# An antibody Fv against a Hydra TRAF6-like protein

The target was TNF receptor-associated factor 6-A-like from Hydra vulgaris, possibly a single domain of the full protein.

Target sequence: MESSDLEKYGGYNAQFLHELLDDYECPVCSMALREPVLTLCGHRLCFSCSEEIKKRNYGVLVCPLDKTILNSEKVFPDKFTERAILQLKVKCDNFLKSCQWTGELKTIN

The binder was an antibody Fv with a heavy chain (HC) and a light chain (LC), each numbered sequentially.

Starting design: VH: EVQLVQSGAEVKKPGDSLKISCKGSGYTFTHYWIGWVRQKPGKGLEWMGIISPSGRYTRYSPSSLGQVSISVDKSISTAYLQWSSLKASDTAMYYCARLLEKFYAPGFPIIYGYWGQGTLVTVSS VL: QSVLTQPPSVSAAPGQKVTISCSGSNSNIGSNSVSWYQQLPETAPKLLIYEDNKRPSGIPDRFSGSKSGTSATLGITGLQTGDEADYYCGTLDSSGDYDVFGTGTKVTVL

The predicted pose of the binder on its target:
Amino acid sequence: MESSDLEKYGGYNAQFLHELLDDYECPVCSMALREPVLTLCGHRLCFSCSEEIKKRNYGVLVCPLDKTILNSEKVFPDKFTERAILQLKVKCDNFLKSCQWTGELKTIN
Amino acid sequence: EVQLVQSGAEVKKPGDSLKISCKGSGYTFTHYWIGWVRQKPGKGLEWMGIISPSGRYTRYSPSSLGQVSISVDKSISTAYLQWSSLKASDTAMYYCARLLEKFYAPGFPIIYGYWGQGTLVTVSS
Amino acid sequence: QSVLTQPPSVSAAPGQKVTISCSGSNSNIGSNSVSWYQQLPETAPKLLIYEDNKRPSGIPDRFSGSKSGTSATLGITGLQTGDEADYYCGTLDSSGDYDVFGTGTKVTVL
């Protein structure tokens, strides 16, 4: 494995008790949104995924769904979505085998 | 160890339906996009499309759009390539491949780090 | 859709160096990183080079990649009989929307 930033960006790696809403899935990393940002074109992605797009695109953020060029005035922290995701119920990695714990995502992060 | 294991070779007739599979193991399936690449007899590699590991997002090459369907069943870590009506021109080796990194966005090149062994599909009358 | 053109074949004796070109345009190779894949006879492709010149773990340094303008180049030094294979470049097409592979190059060891 290249010693890259693969583990330094992306959403939450968790087993959700219920199916994740479509709006809570990051289109870049396909995981639950971590520190979500909302674009003026109406799309969400993880903050760290937006930074990774900029890193790979000469400092220019483009929307991962429609390629709209986004400057800082067109991207907003989405605290409402962040809180909603942190309140989602998750289960431990070995839920059916050795662990029956469930709890809110924020309690394991 | 990352592995992509594809379903076995198929011999079909024009008009038949077909669904071939690609099962991933040795990694977290839900973190990486899966692409499909075909290789017609004696020809080079041709990109067909790509799907997010959740199955929510797909992109198709112009030649594949409307001709084939890409899907995922994440509960069993498996991607699929499916035809409703095969043509003789669909005769090819079909590879699934996992991206090197979990990052994918339109406008960025696809880098296939791991490949399945291929599924030979032969369509003849 | 754009075409990434490679020579159909190259050949050299064991121990020699070969280079394989991948010719495109400003809108594909000129704007996007290039990958290279090796396909040994009757096997699946294998990643050799990504991001123009990086090698994944397990690829020996006698394989190298470079890019200049609208052309990318794969170099193989110390040619071995086990290097007989087809080699493909890959990048985005000129629209930036689709992935494409080059036409392929067969390497023959004399």
């Amino acid at each position: 494995m290249e010693s890259s930033d693969l583990e330094k960006y992306g959403g939450y790696n968790a087993q959700f008790l219920h199916e994740l809403l479509d709006d809570y899935e990051c289109p870049v990393c396909s995981m639950a949104l971590r520190e979500p940002v909302l674009t003026l074109c109406g799309h969400r992605l993880c903050f760290s995924c937006s930074e990774e797009i900029k890193k790979r695109n000469y400092g220019v953020l483009v929307c991962p769904l429609d390629k709209t060029i986004l400057n800082s005035e067109k991207v907003f922290p989405d605290k409402f979505t962040e809180r909603a995701i942190l309140q989602l119920k998750v289960k431990c990695d070995n839920f059916l085998k050795s662990c029956q714990w469930t709890g809110e995502l924020k309690t394991i992060n | 160890e990352v592995q992509l294991v594809q379903s076995g070779a198929e011999v079909k007739k024009p008009g038949d339906s077909l669904k071939i599979s690609c099962k991933g193991s040795g990694y977290t399936f839900t973190h990486y996009w899966i692409g499909w690449v075909r290789q017609k007899p004696g020809k080079g590699l041709e990109w067909m499309g790509i799907i997010s590991p959740s199955g929510r997002y797909t992109r198709y090459s112009p030649s594949s759009l409307g001709q084939v369907s890409i899907s995922v069943d994440k509960s069993i870590s498996t991607a699929y390539l499916q035809w409703s009506s095969l043509k003789a021109s669909d005769t090819a080796m079909y590879y699934c491949a996992r991206l090197l990194e979990k990052f994918y966005a339109p406008g960025f090149p696809i880098i296939y780090g791991y490949w399945g062994q291929g599924t030979l599909v032969t369509v003849s009358s | 859709q754009s075409v990434l053109t490679q020579p159909p074949s190259v050949s050299a004796a064991p121990g020699q160096k070969v280079t394989i070109s991948c010719s495109g345009s400003n809108s594909n190779i000129g704007s996007n990183s290039v990958s290279w894949y090796q396909q040994l006879p009757e096997t699946a492709p294998k990643l050799l080079i990504y991001e123009d010149n990086k090698r994944p773990s397990g690829i020996p340094d006698r394989f190298s990649g470079s890019k200049s303008g609208t052309s990318a180049t794969l170099g193989i030094t110390g040619l071995q009989t086990g290097d007989e294979a087809d080699y493909y470049c890959g990048t985005l097409d000129s629209s930036g929307d689709y992935d494409v592979f080059g036409t392929g190059t067969k390497v023959t060891v004399l």

The site consisted largely of loops, including target E25 to M31 and V62 to K67, with helical residues such as E52, I53 and R56 alongside. The starting Fv met it mainly through its HC loops. All structures and outcomes here were computed, so effects on binding are informed guesses rather than measurements.

Each mutant was compared with the template, the best design up to that point. Binder residues carry an HC or LC label, and all others belong to the target.

## HC Y57R

HC Y57R was predicted to be advantageous and became the template. The CDR-H2 tyrosine had rested against target P27 and L65, whereas arginine touched only P27. Next door, HC R56 gained salt bridges to target E19 and E25 and a hydrogen bond to the L20 backbone. Extra positive charge may have suited this acidic neighbourhood.

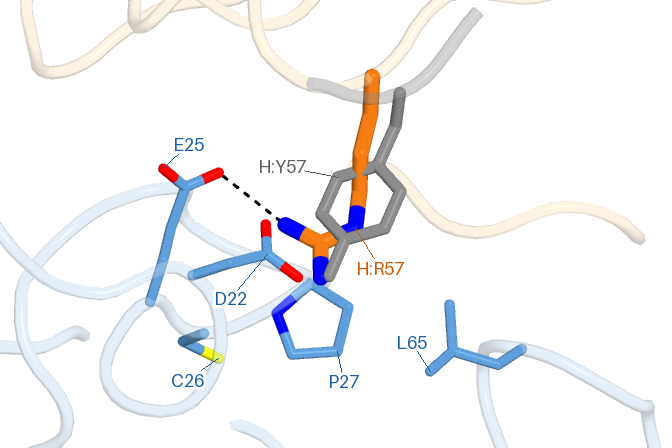
HC Y57R near target D22, E25, P27 and L65, with the old side chain gray, the new one orange and target residues blue. Each close-up shows one of several predicted models, with close polar atoms joined by dashes; only those that persist from model to model count as bonds in the text.

## HC E101D

Shortening the acid in CDR-H3 with HC E101D was expected to help, and the replacement was carried forward. Glutamate had formed a salt bridge with target R56 while lying close to the like-charged D5. Aspartate kept the bridge, touched target L6 and hydrogen-bonded to Y9. The shorter side chain apparently positioned the same charge better.

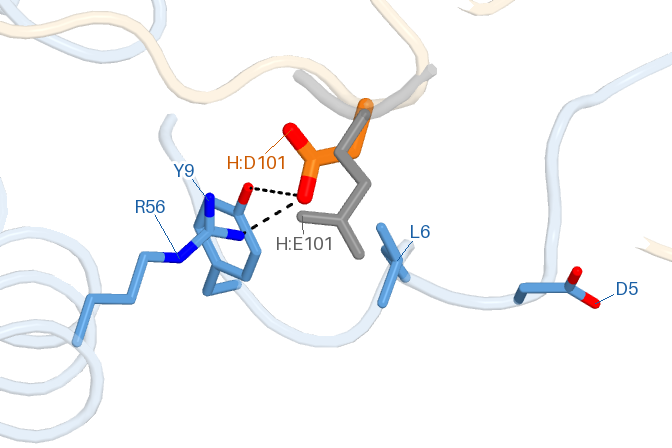
HC E101D with target D5, L6, Y9 and R56.

## LC D97R

The LC D97R mutant underperformed in silico. The CDR-L3 aspartate had paired with target K67, which arginine only grazed. Exchanging an attractive charge pair for two positive groups was the likely cause, and aspartate stayed.

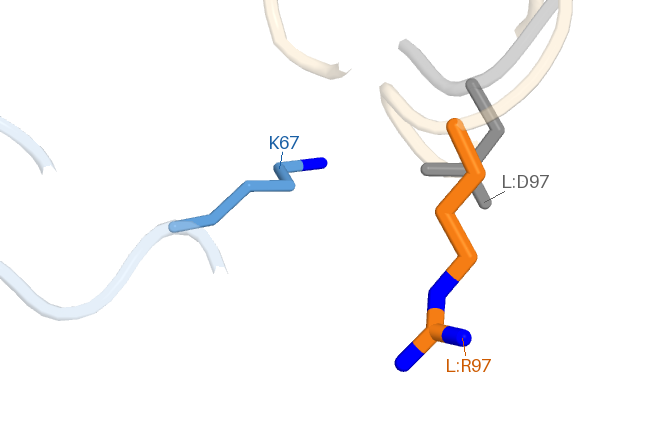
LC D97R beside target K67.

## HC Y104L

HC Y104L was predicted to be damaging and was dropped. Both residues made a backbone-to-backbone hydrogen bond with target V28, so the direct contact did not explain the result. Elsewhere, HC F108 lost target V62, HC K74 lost its salt bridge to E19, and HC W33 switched its hydrogen bond from V28 to S30. The aromatic ring may have supported the shape of CDR-H3.

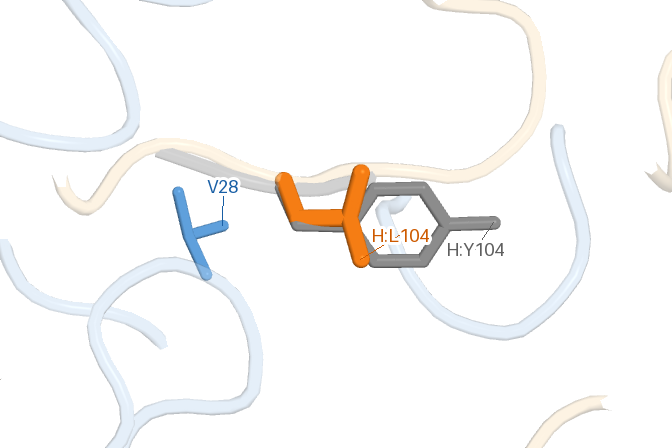
HC Y104L beside target V28.

## HC Y104D

At the same position, HC Y104D was expected to hurt severely. The complex could no longer be modelled with confidence, leaving no reliable contacts to compare with tyrosine's backbone bond to target V28. Together with the leucine result, this suggested a need for a large aromatic group, with a small charged one the poorer substitute.

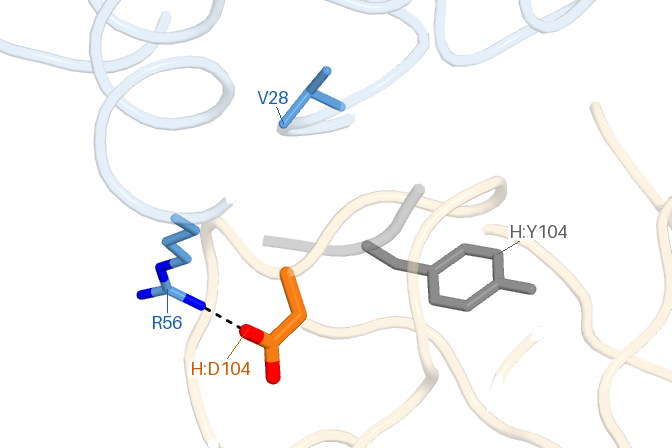
HC Y104D with target V28 and R56.

## HC L100M

HC L100M was predicted to be tolerated, with no advantage over the template. Leucine had lain against target L6, while the more flexible methionine found no lasting partner. That hydrophobic contact seemed to contribute little, and leucine was retained.

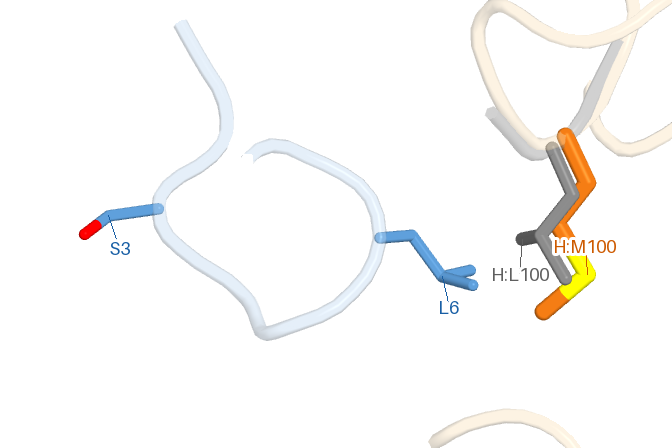
HC L100M near target S3 and L6.

## HC G107H

Adding a side chain through HC G107H gave a mutant that underperformed in silico. Glycine had only brushed target K67. Histidine reached V62, P64 and K67, while the LC G96 backbone lost its hydrogen bond to K67. The added contact did not pay, perhaps because the loop needed glycine's small size or backbone freedom.

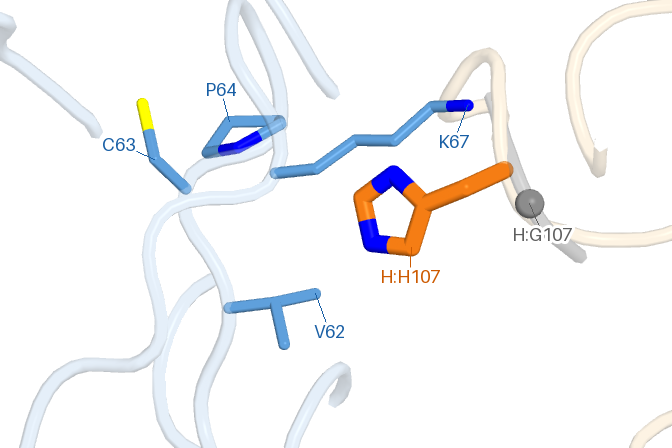
HC G107H with target V62, P64 and K67.

## HC P106V

The HC P106V mutant outperformed the template in silico and took its place. Proline had made only glancing contact with target P64 and K67. Valine settled against P64, L65 and K67 and formed a backbone-to-backbone hydrogen bond with P64. Proline has no amide hydrogen to donate, so freeing that group plausibly contributed, along with the closer packing. The LC backbone bond to target K67 also moved from LC G96 to LC S95, and HC W33 switched from target V28 to S30.

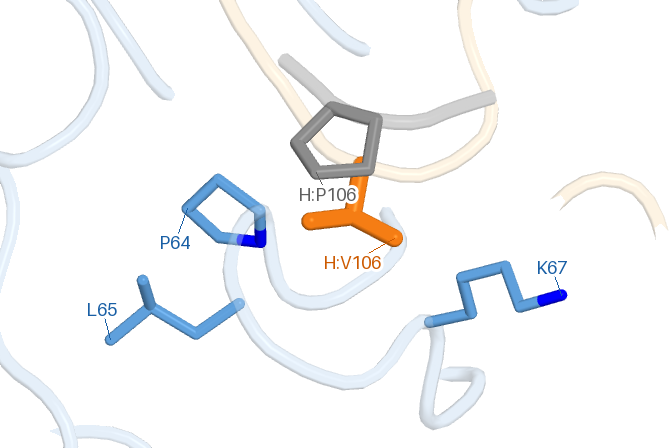
HC P106V with target P64, L65 and K67.

## HC A105I

HC A105I was predicted to be strongly damaging. Alanine had touched target P64, and isoleucine extended to I53 as well. HC F103, however, lost I53 and its backbone bond to Y9, picking up target C29 and C49. The branched side chain probably crowded the phenylalanine out of its place, so alanine remained.

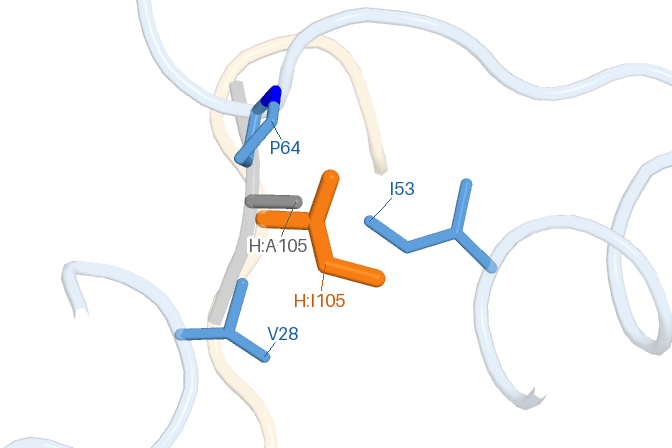
HC A105I with target V28, I53 and P64.

## HC K102N

With HC K102N, the mutant performed about as well as the template in silico and was not adopted. Lysine had hydrogen-bonded to the backbones of target L6 and Y9 and lain against both residues and M31. Asparagine engaged only Y9, still with a hydrogen bond, and HC F103 traded its backbone bond to Y9 for packing. Neither lysine's reach nor its charge appeared essential.

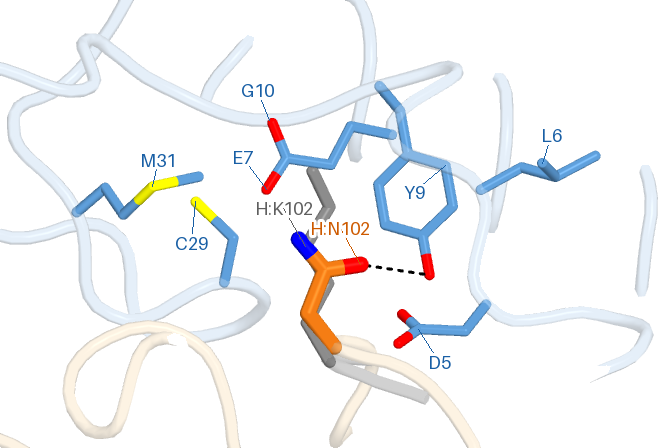
HC K102N with target L6, Y9 and M31.

## HC L100R

HC L100R was expected neither to help nor to hurt, and leucine stayed. In this template leucine only skimmed target M1, and arginine held no consistent contact. As with methionine, the result suggested a position peripheral to recognition.

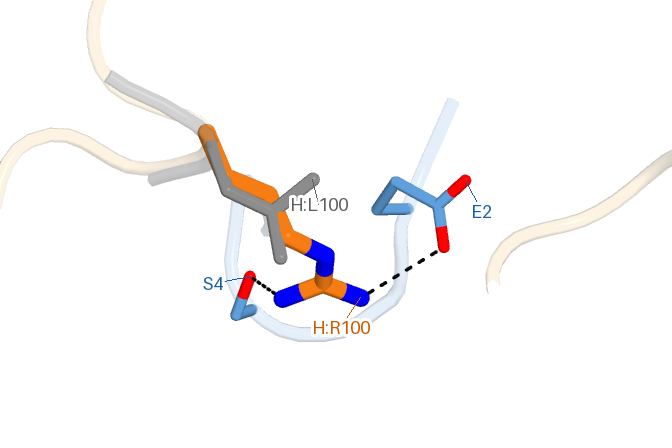
HC L100R near target E2 and S4.

## HC F108I

The HC F108I replacement was predicted to be tolerated, without improving on the template. Phenylalanine had spread over target I53, R56, N57 and V62, of which isoleucine kept I53 and N57. Contacts elsewhere shifted both ways, with HC R56 gaining a bond to the target L21 backbone and HC K74 losing E19. A smaller hydrophobic group seemed sufficient, though phenylalanine was kept.

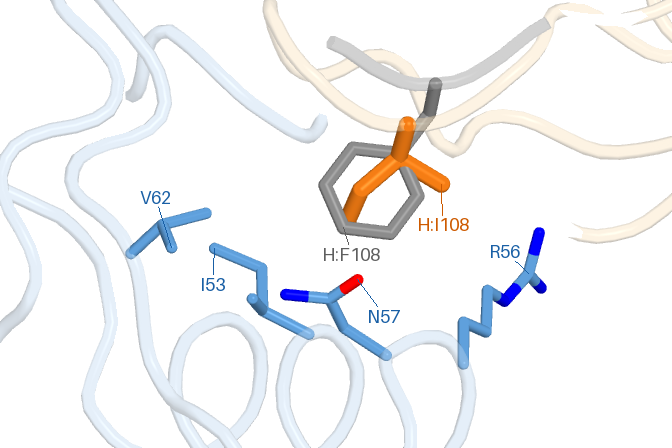
HC F108I with target I53, R56, N57 and V62.

## HC F103T

HC F103T underperformed by a wide margin in silico and was discarded. The phenyl ring had packed against target V28 and the helical E52, I53 and R56. Threonine hydrogen-bonded to Y9 and touched V28 but no longer reached the helix, and HC K102 lost some of its hold on L6 and Y9. The ring probably served as an anchor between loop and helix that a small polar group could not replace.

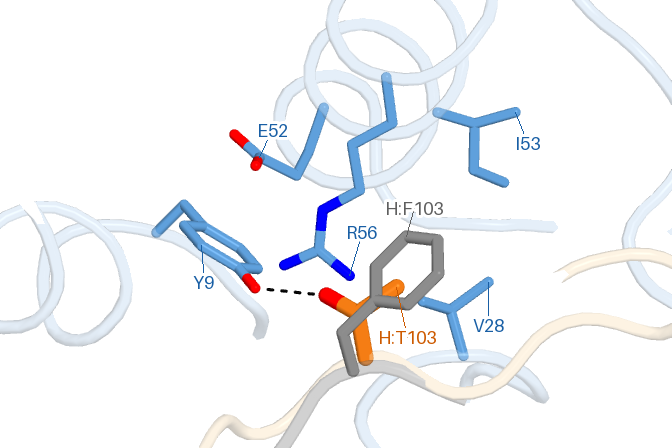
HC F103T with target Y9, V28, E52, I53 and R56.

## HC R56L

HC R56L was predicted to be neutral, leaving the template unchanged. Arginine had formed salt bridges with target E19, D22 and E25 and a hydrogen bond to the L20 backbone, whereas leucine merely touched D22. The contacts did not explain so little change, although exposed salt bridges often gain little over hydration. The result also cautioned against crediting these bridges for the earlier benefit of HC Y57R.

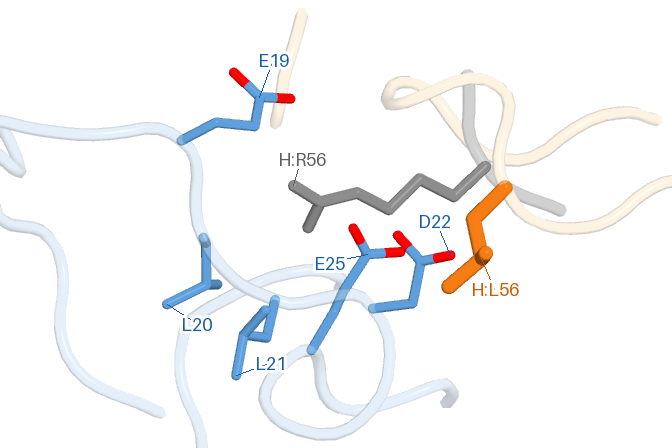
HC R56L with target E19, L20, D22 and E25.

## HC Y32R

In CDR-H1, HC Y32R was expected to make no appreciable difference and was not kept. Tyrosine had scarcely reached target L6, and arginine scarcely reached E2. Neither appeared close enough for its chemistry to matter.

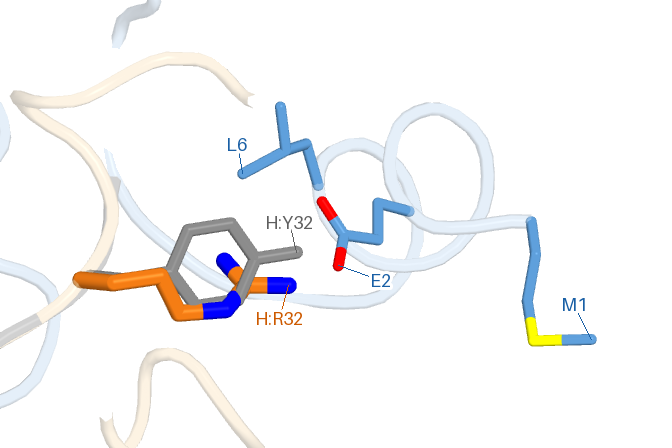
HC Y32R near target M1, E2 and L6.

## The resulting design

The best design combined HC Y57R, HC E101D and HC P106V. It far outperformed the starting Fv in silico, and its interface was modelled with confidence. In that model, HC D101 kept its salt bridge to target R56, though not its contacts with L6 and Y9, and still lay near D5.

Final design: VH: EVQLVQSGAEVKKPGDSLKISCKGSGYTFTHYWIGWVRQKPGKGLEWMGIISPSGRRTRYSPSSLGQVSISVDKSISTAYLQWSSLKASDTAMYYCARLLDKFYAVGFPIIYGYWGQGTLVTVSS VL: QSVLTQPPSVSAAPGQKVTISCSGSNSNIGSNSVSWYQQLPETAPKLLIYEDNKRPSGIPDRFSGSKSGTSATLGITGLQTGDEADYYCGTLDSSGDYDVFGTGTKVTVL

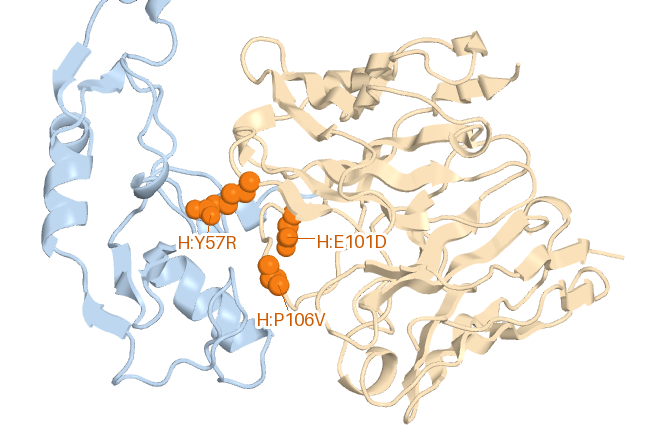
The whole final complex, with the target pale blue, the binder pale orange and side chains that differ from the start as orange spheres.

## What the target wanted from a binder

The predictions placed the heart of the interface in CDR-H3. They favored a large hydrophobic ring at HC 103 against target V28 and the I53 helix, tyrosine at HC 104, and small residues at HC 105 and HC 107. At HC 106 they favored valine, which offered both nonpolar packing and a backbone bond to target P64.

Around this core, the preferred charges were a short acid at HC 101 facing target R56, an acid at LC 97 facing target K67, and arginine at HC 57 near target P27. HC positions 32, 56, 100, 102 and 108 accepted the replacements tried.

The changes to avoid, by these predictions, were removing the rings at HC 103 or HC 104, adding bulk at HC 105 or HC 107, and placing a positive charge opposite target K67. Extra contacts alone were a poor guide to predicted binding.